# Fitting a nanobody to a Suillus inhibitor I9 domain

How does a binder cover greasy side chains while satisfying the polar groups right beside them? That is the problem posed by this site on an inhibitor I9 domain-containing protein from Suillus, where loops and strands present isoleucine and methionine alongside serine, glutamine and glutamate.

Target sequence: MPKFIVSLQSGADYEATTREIKKQGGSIVDDSMKIIGMITVQMSDEGASSLKSLSSDIISVEPDQEVTIQAA

Starting nanobody (VHH): EVQLVESGGGLVQPGGSLTLSCAASGFTLSDFINAWYRQAPGKKRELVAGIFRDGGTAYADSVKGRFTISRDNAKNSVYLQMNSLRAEDTAVYYCAAIKIDTPLRRLIEYWGQGTLVTVSS

All structures and outcomes here come from computation, with none measured in an experiment. Numbering runs sequentially along each chain and follows no antibody scheme. Each step makes one or more replacements in the incumbent, the best design so far.

## Step 1: I33M

Problem: What happens when methionine replaces Ile33 in the binder's CDR1 loop?

Solution: The replacement is predicted to be damaging and is dropped. Ile33 rests against target Ile36, whereas the methionine variant has no reliable modelled placement. A compact, branched side chain may suit this spot better than a long, flexible one.

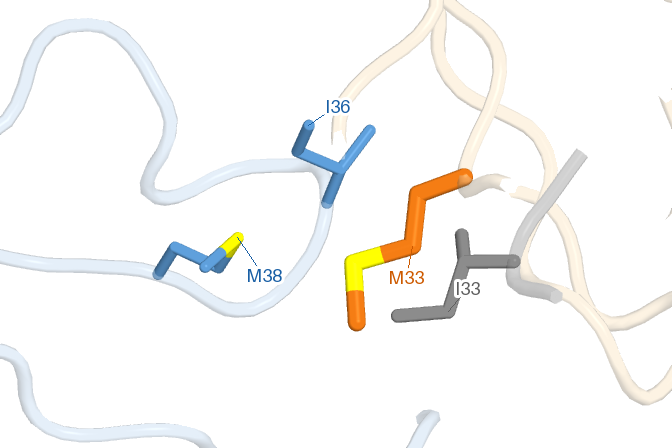
I33M beside target Ile36 and Met38, with the old side chain in gray, the new one in orange and target residues in blue. Throughout, dashed lines are the polar contacts of just the one model drawn; the description keeps to bonds found in a majority of the models.

## Step 2: D54Q

Problem: How does glutamine fare in place of Asp54 in CDR2?

Solution: It is a predicted loss, so aspartate stays. Asp54 hydrogen-bonds to target Ser10, and with glutamine the complex becomes uncertain. Glutamine can also form hydrogen bonds, so its extra length or missing charge may be responsible.

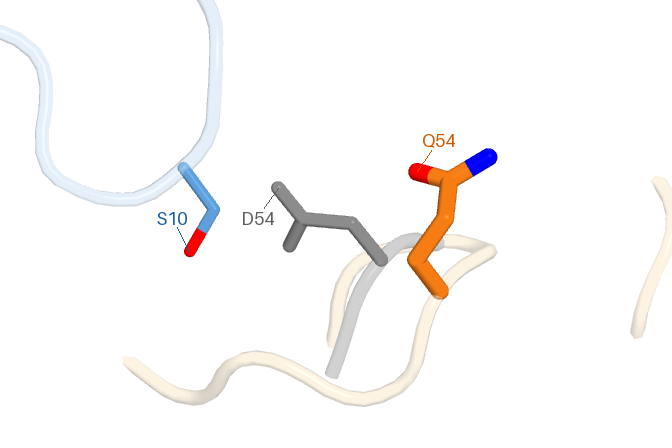
D54Q with target Ser10.

## Step 3: I108V

Problem: What comes of shortening Ile108 in CDR3 to valine?

Solution: The change is predicted to be tolerated, with no advantage, and the incumbent stands. Neither residue makes a lasting contact with the target, which may explain the indifference. Elsewhere, binder Ile100 picks up a contact with target Met38.

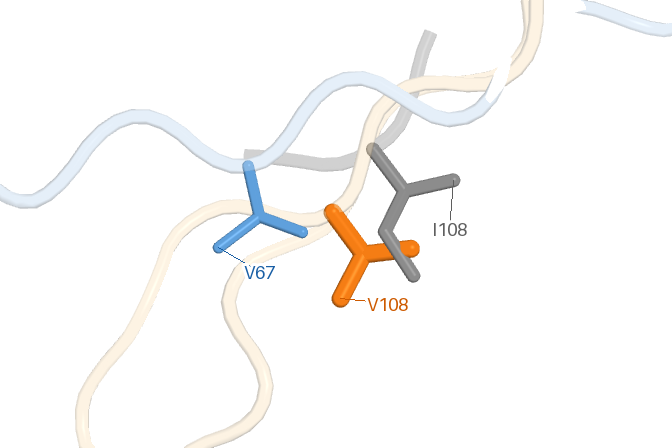
I108V with target Val67.

## Step 4: A35L

Problem: What if the binder's Ala35, in CDR1, grows to leucine?

Solution: This variant is predicted to bind worse and is set aside. Alanine only grazes target Ile36, and the leucine variant cannot be placed with confidence. There may be too little room for the extra carbons.

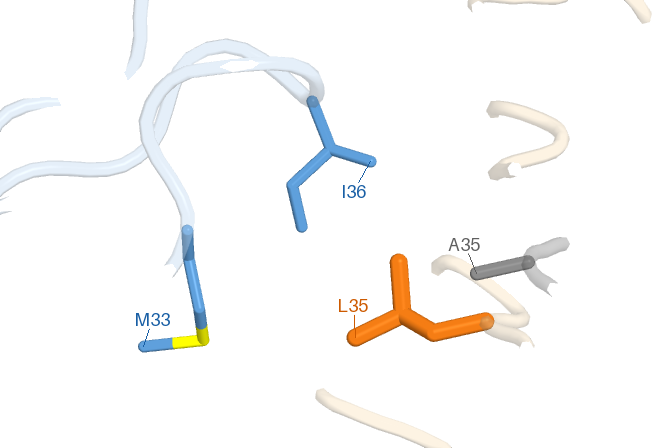
A35L with target Met33 and Ile36.

## Step 5: L104I

Problem: Does it matter if Leu104 in CDR3 becomes its isomer, isoleucine?

Solution: Predicted binding is about the same, and leucine is retained. Leu104 brushes target Gln65, while isoleucine has no consistent partner. Moving the branch point probably matters little at the margin of the interface.

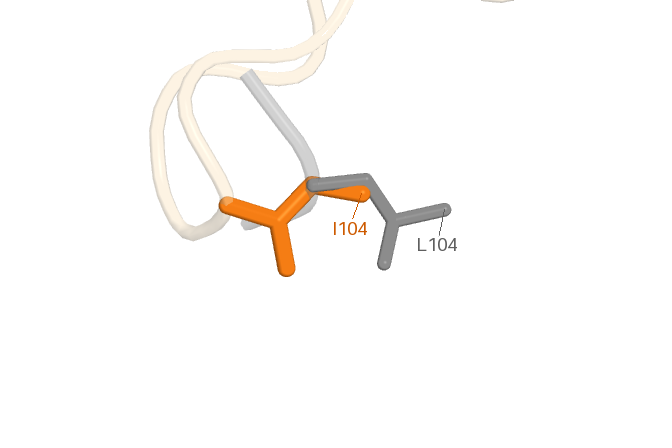
L104I, with no target residue near enough to draw.

## Step 6: D54S, Y59S and R105L

Problem: What follows when serines replace Asp54 and Tyr59 in CDR2, and leucine replaces Arg105 in CDR3?

Solution: The combination is predicted to be damaging and is discarded. In the incumbent, Arg105 forms a salt bridge with target Glu62 and lies against target Pro63. Binder Asp54 bonds to target Ser10, and Tyr59 skims target Ile35. The variant yields no dependable complex. Losing the polar pairings is a plausible cause, though no single replacement can be blamed.

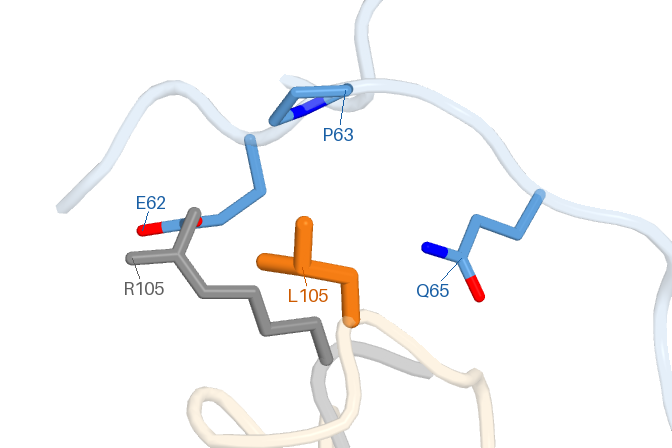
R105L with target Glu62, Pro63 and Gln65.

## Step 7: D54T, A58M and R105N

Problem: How do threonine at 54 and methionine at 58 in CDR2 combine with asparagine at 105 in CDR3?

Solution: They bring a predicted loss, leaving the incumbent in place. Binder Ala58 originally meets target Ile35, while Asp54 and Arg105 pair with target Ser10 and Glu62. The new contacts are too uncertain to read. Asparagine is polar but cannot form a salt bridge, which may be part of the cost.

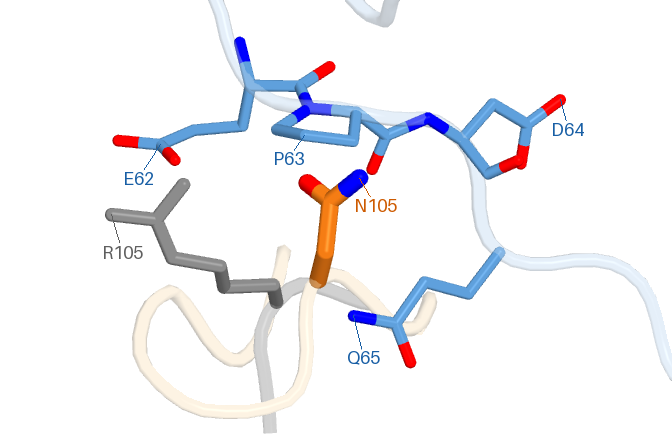
R105N, laid onto the earlier design's pose, with target Glu62, Pro63, Asp64 and Gln65.

## Step 8: K99I

Problem: What does exchanging Lys99 in CDR3 for isoleucine do?

Solution: The exchange is predicted to be neutral and is not adopted. Both side chains make only glancing contact with target Met38, so the added hydrophobic character apparently finds little to bury itself against.

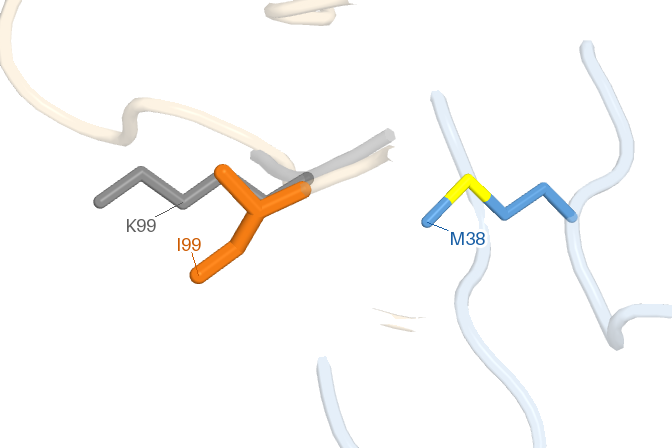
K99I with target Met38.

## Step 9: I98F

Problem: How does the design respond to phenylalanine in place of Ile98 in CDR3?

Solution: The ring is predicted to be tolerated, without a gain, so isoleucine remains. Ile98 contacts target Met38, and phenylalanine reaches target Met33 and Ile36 as well. Binder Ile100 also gains contact with Met38. The contacts do not explain why this wider coverage brings no benefit.

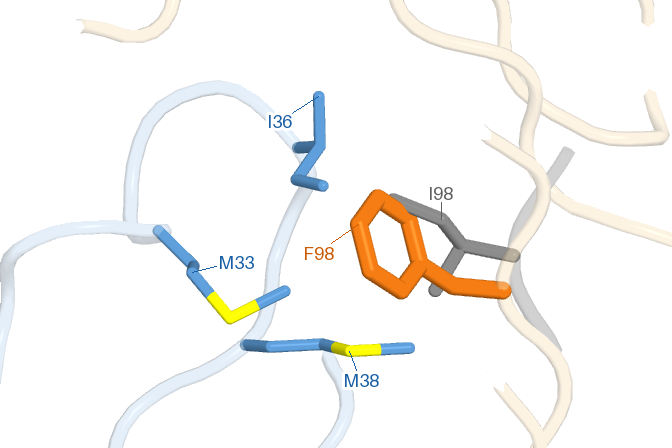
I98F with target Met33, Ile36 and Met38.

## Step 10: I33D, G56N and L107V

Problem: What results from aspartate at 33, asparagine at 56 and valine at 107, one in each CDR?

Solution: The variant is predicted to bind more weakly and is dropped. Binder Ile33 and Leu107 sit against target Ile36 and Met38 respectively, and Gly56 just reaches target Ser10. No trustworthy arrangement emerges after the change. A charge beside Ile36 could be costly, but the three effects cannot be separated.

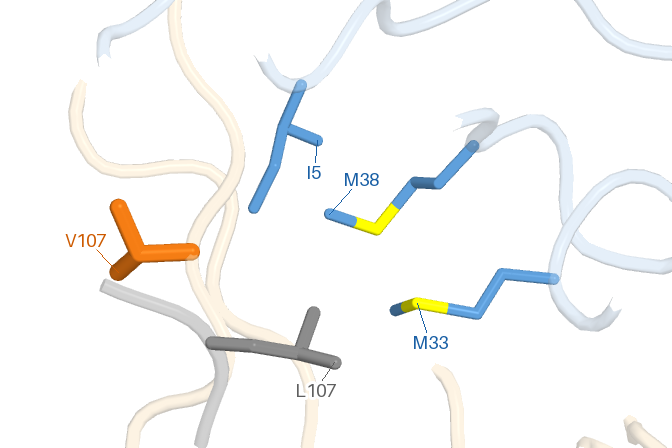
L107V with target Ile5, Met33 and Met38.

## Step 11: F52T

Problem: What happens when Phe52 in CDR2 becomes threonine?

Solution: The result is a predicted loss, and phenylalanine stays. Its ring spans two target loops, touching Gln9 and Ser10 in one and Ile36 and Gly37 in the other. With threonine, the binder's position is unresolved. The small side chain probably cannot cover the same surface.

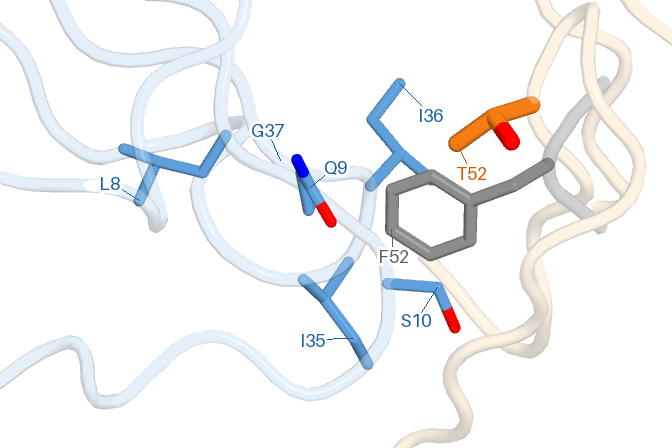
F52T with target Leu8, Gln9, Ser10, Ile35, Ile36 and Gly37.

## Step 12: D54T, R105L and E109I

Problem: What about threonine at 54 in CDR2, with leucine at 105 and isoleucine at 109 in CDR3?

Solution: Together they are predicted to be damaging, and none is kept. Binder Glu109 only skirts target Met33, but Asp54 and Arg105 have polar partners in target Ser10 and Glu62. The variant has no convincing fit. Steps 6 and 7 also replace both residues, which suggests a shared cause without isolating it.

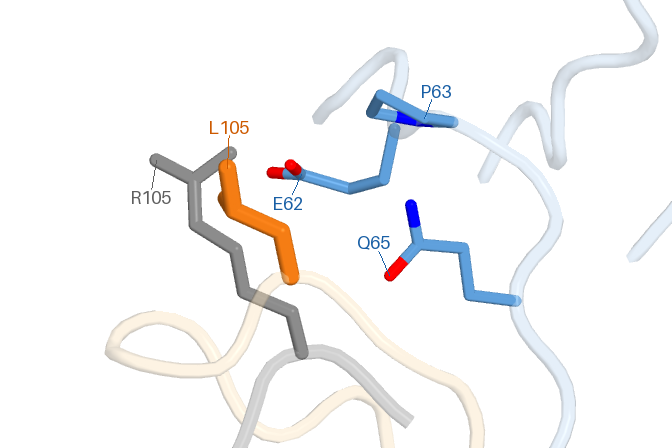
R105L with target Glu62, Pro63 and Gln65.

## Step 13: F52Y, A58G and L107R

Problem: How do tyrosine at 52 and glycine at 58 in CDR2 combine with arginine at 107 in CDR3?

Solution: The set is predicted to be advantageous, and all three enter the new incumbent. Tyr52 keeps the old ring's contacts, adds target Ile35, and hydrogen-bonds to the backbone of target Ile35 and Gly37. Gly58 retains only a trace of alanine's contact with Ile35.

Arg107 lies against target Met38, as leucine does, but also forms a salt bridge with target Glu66. Its backbone pairs with that of target Gln65 and Val67, and binder Ile100 now meets Met38 too. Tyrosine and arginine both seem to preserve packing while adding polar bonds, though the credit belongs to the set.

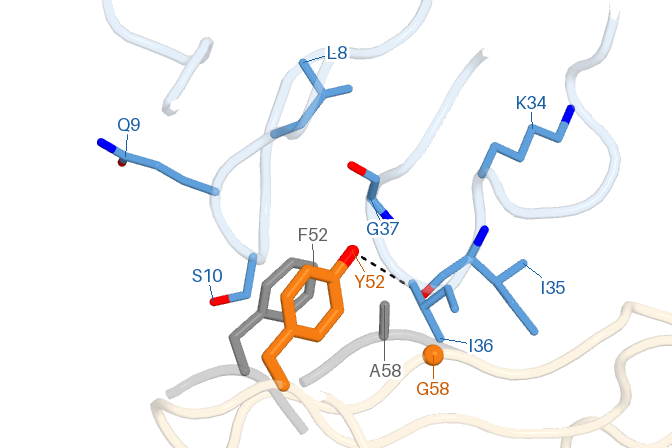
F52Y and A58G with target Leu8, Gln9, Ser10, Lys34, Ile35, Ile36 and Gly37.

## Step 14: G50V, R107V and Y110V

Problem: What if valine replaces Gly50 in CDR2 and both Arg107 and Tyr110 in CDR3?

Solution: The predicted loss is large, and the incumbent holds. Before the change, Gly50 lightly touches target Ile35 and Ile36, Arg107 engages target Met38 and Glu66, and Tyr110 leans on target Ile69. Afterwards, the complex cannot be modelled reliably. Crowding at 50, the missing charge at 107 and shorter reach at 110 could each contribute.

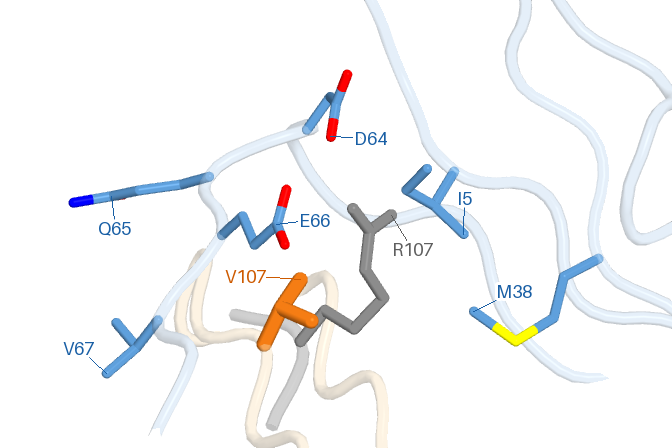
R107V, laid onto the earlier design's pose, with target Ile5, Met38, Asp64, Gln65, Glu66 and Val67.

## Step 15: I108V

Problem: What does valine in place of CDR3's Ile108 do in the present incumbent?

Solution: This time the variant is predicted to bind worse, so isoleucine stays. Ile108 grazes target Val67, while valine has no stable contact and the binder shifts. Binder Arg106 gains a salt bridge with target Asp64, but Tyr52 loses its packing and hydrogen bond with target Ile35, and Ile98 leaves target Met38. Ile108 may help position the loop. A replacement that is neutral in one background can be costly in another.

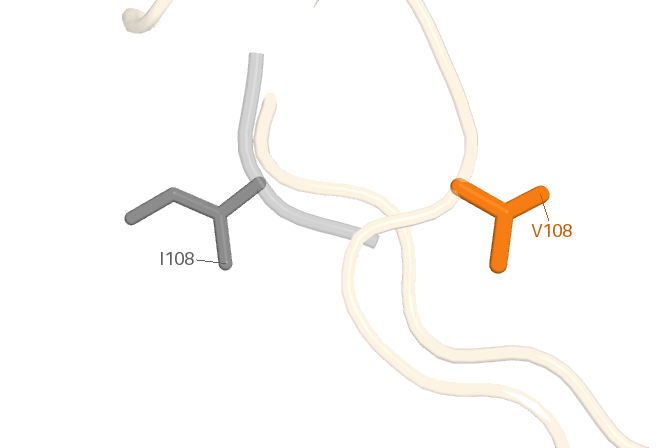
I108V, with the old binder laid onto the new pose and no target residue near enough to draw.

## Step 16: E109K

Problem: What comes of reversing a charge in CDR3, from Glu109 to lysine?

Solution: The design is predicted to bind more tightly and becomes the incumbent. Glu109 sits close to target Glu66, negative beside negative. Lysine forms a salt bridge there, contacts target Met33 and keeps the backbone hydrogen bonds to target Val67 and Ile69. Turning repulsion into attraction is the likely reason for the gain.

Elsewhere, binder Leu4, Arg106 and Arg107 gain contacts with target Ala71, Gln65 and Ile5 respectively. Binder Asp54 loses its hydrogen bond to target Ser10, so that bond appears dispensable here.

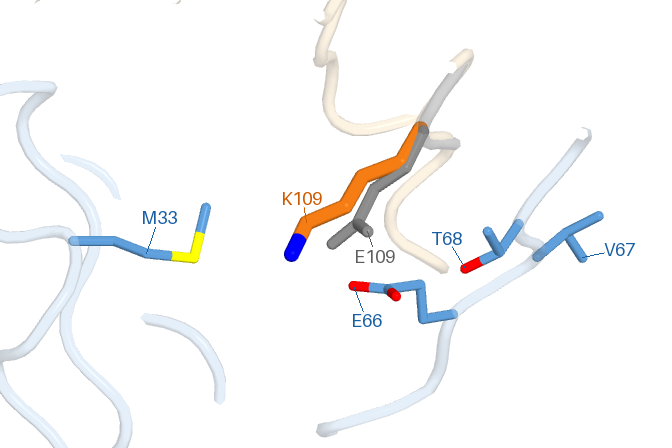
E109K with target Met33, Glu66, Val67 and Thr68.

## Step 17: Y110M

Problem: How does methionine fare in place of Tyr110 in CDR3?

Solution: It gives a predicted gain and is carried forward. Both residues rest on target Ile69, while binder Tyr52 and Ile100 lose contacts with target Gln9 and Ile5 respectively. Flexible methionine may fit Ile69 more comfortably, but the contacts alone do not explain the result.

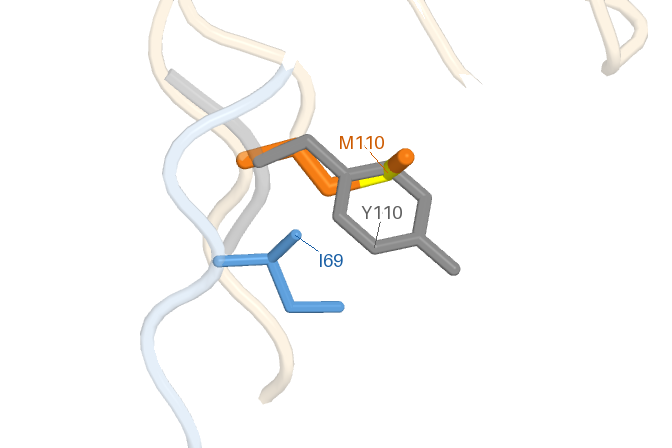
Y110M with target Ile69.

## Step 18: R107Q

Problem: What happens when glutamine replaces Arg107 in CDR3?

Solution: The variant is predicted to bind far more weakly, and arginine stays. Glutamine keeps the backbone bonds to target Gln65 and Val67 and still touches Glu66. It loses the salt bridge, however, and the packing against target Ile5, Met33 and Met38. Arginine's charge and reach probably both matter.

Binder Val2, Leu4 and Arg105 also give up interactions with target Ala72, Ala71 and Glu62. Contacts regained by binder Tyr52 and Asp54 do not compensate.

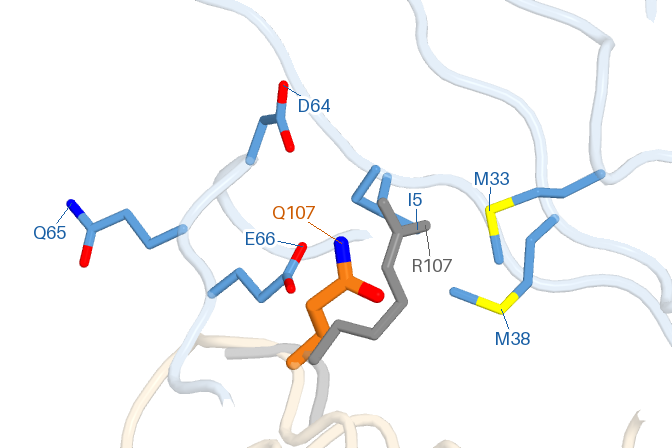
R107Q with target Ile5, Met33, Met38, Asp64, Gln65 and Glu66.

## The resulting design: F52Y, A58G, L107R, E109K and Y110M

The best design overall is the incumbent from step 17. It is predicted to bind far better than the starting nanobody, and its interface is modelled with confidence.

Final sequence: EVQLVESGGGLVQPGGSLTLSCAASGFTLSDFINAWYRQAPGKKRELVAGIYRDGGTGYADSVKGRFTISRDNAKNSVYLQMNSLRAEDTAVYYCAAIKIDTPLRRRIKMWGQGTLVTVSS

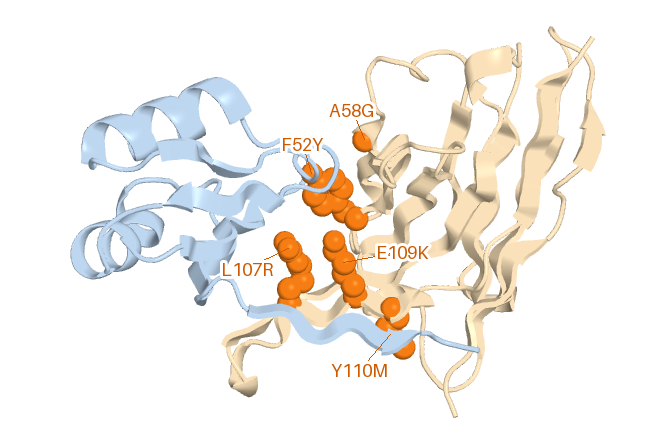
The whole final complex, with the target in pale blue, the binder in pale orange and side chains that differ from the start as orange spheres.

## What this target wants from a binder

The predictions favor a binder that pairs its backbone with the target's C-terminal strand. Binder Arg107, Lys109 and Trp111 hydrogen-bond along target Gln65, Val67, Ile69 and Ala71, with framework Val2, Gly112 and Gln113 securing the end of the target chain.

Along this stretch, long, positive side chains are favored. Binder Arg107 and Lys109 pair with target Glu66 while covering nearby hydrophobic surface, and each is supported by a single-replacement comparison. Binder Arg105 pairs with target Glu62, although it is only ever replaced in combination.

For the hydrophobic patch of target Met33, Ile35, Ile36 and Met38, the models favor nonpolar cover from binder Ile33, Leu47, Ile98 and Ile100, plus an aromatic ring at 52, where tyrosine also bonds to the target backbone. At binder position 110, methionine is preferred to tyrosine against target Ile69.

On the binder, the predictions argue against a negative charge at 109, a shorter neutral residue at 107, threonine at 52, methionine at 33, leucine at 35 and glutamine at 54. They also favor keeping Ile108, which hardly contacts the target but may hold its neighbors in place.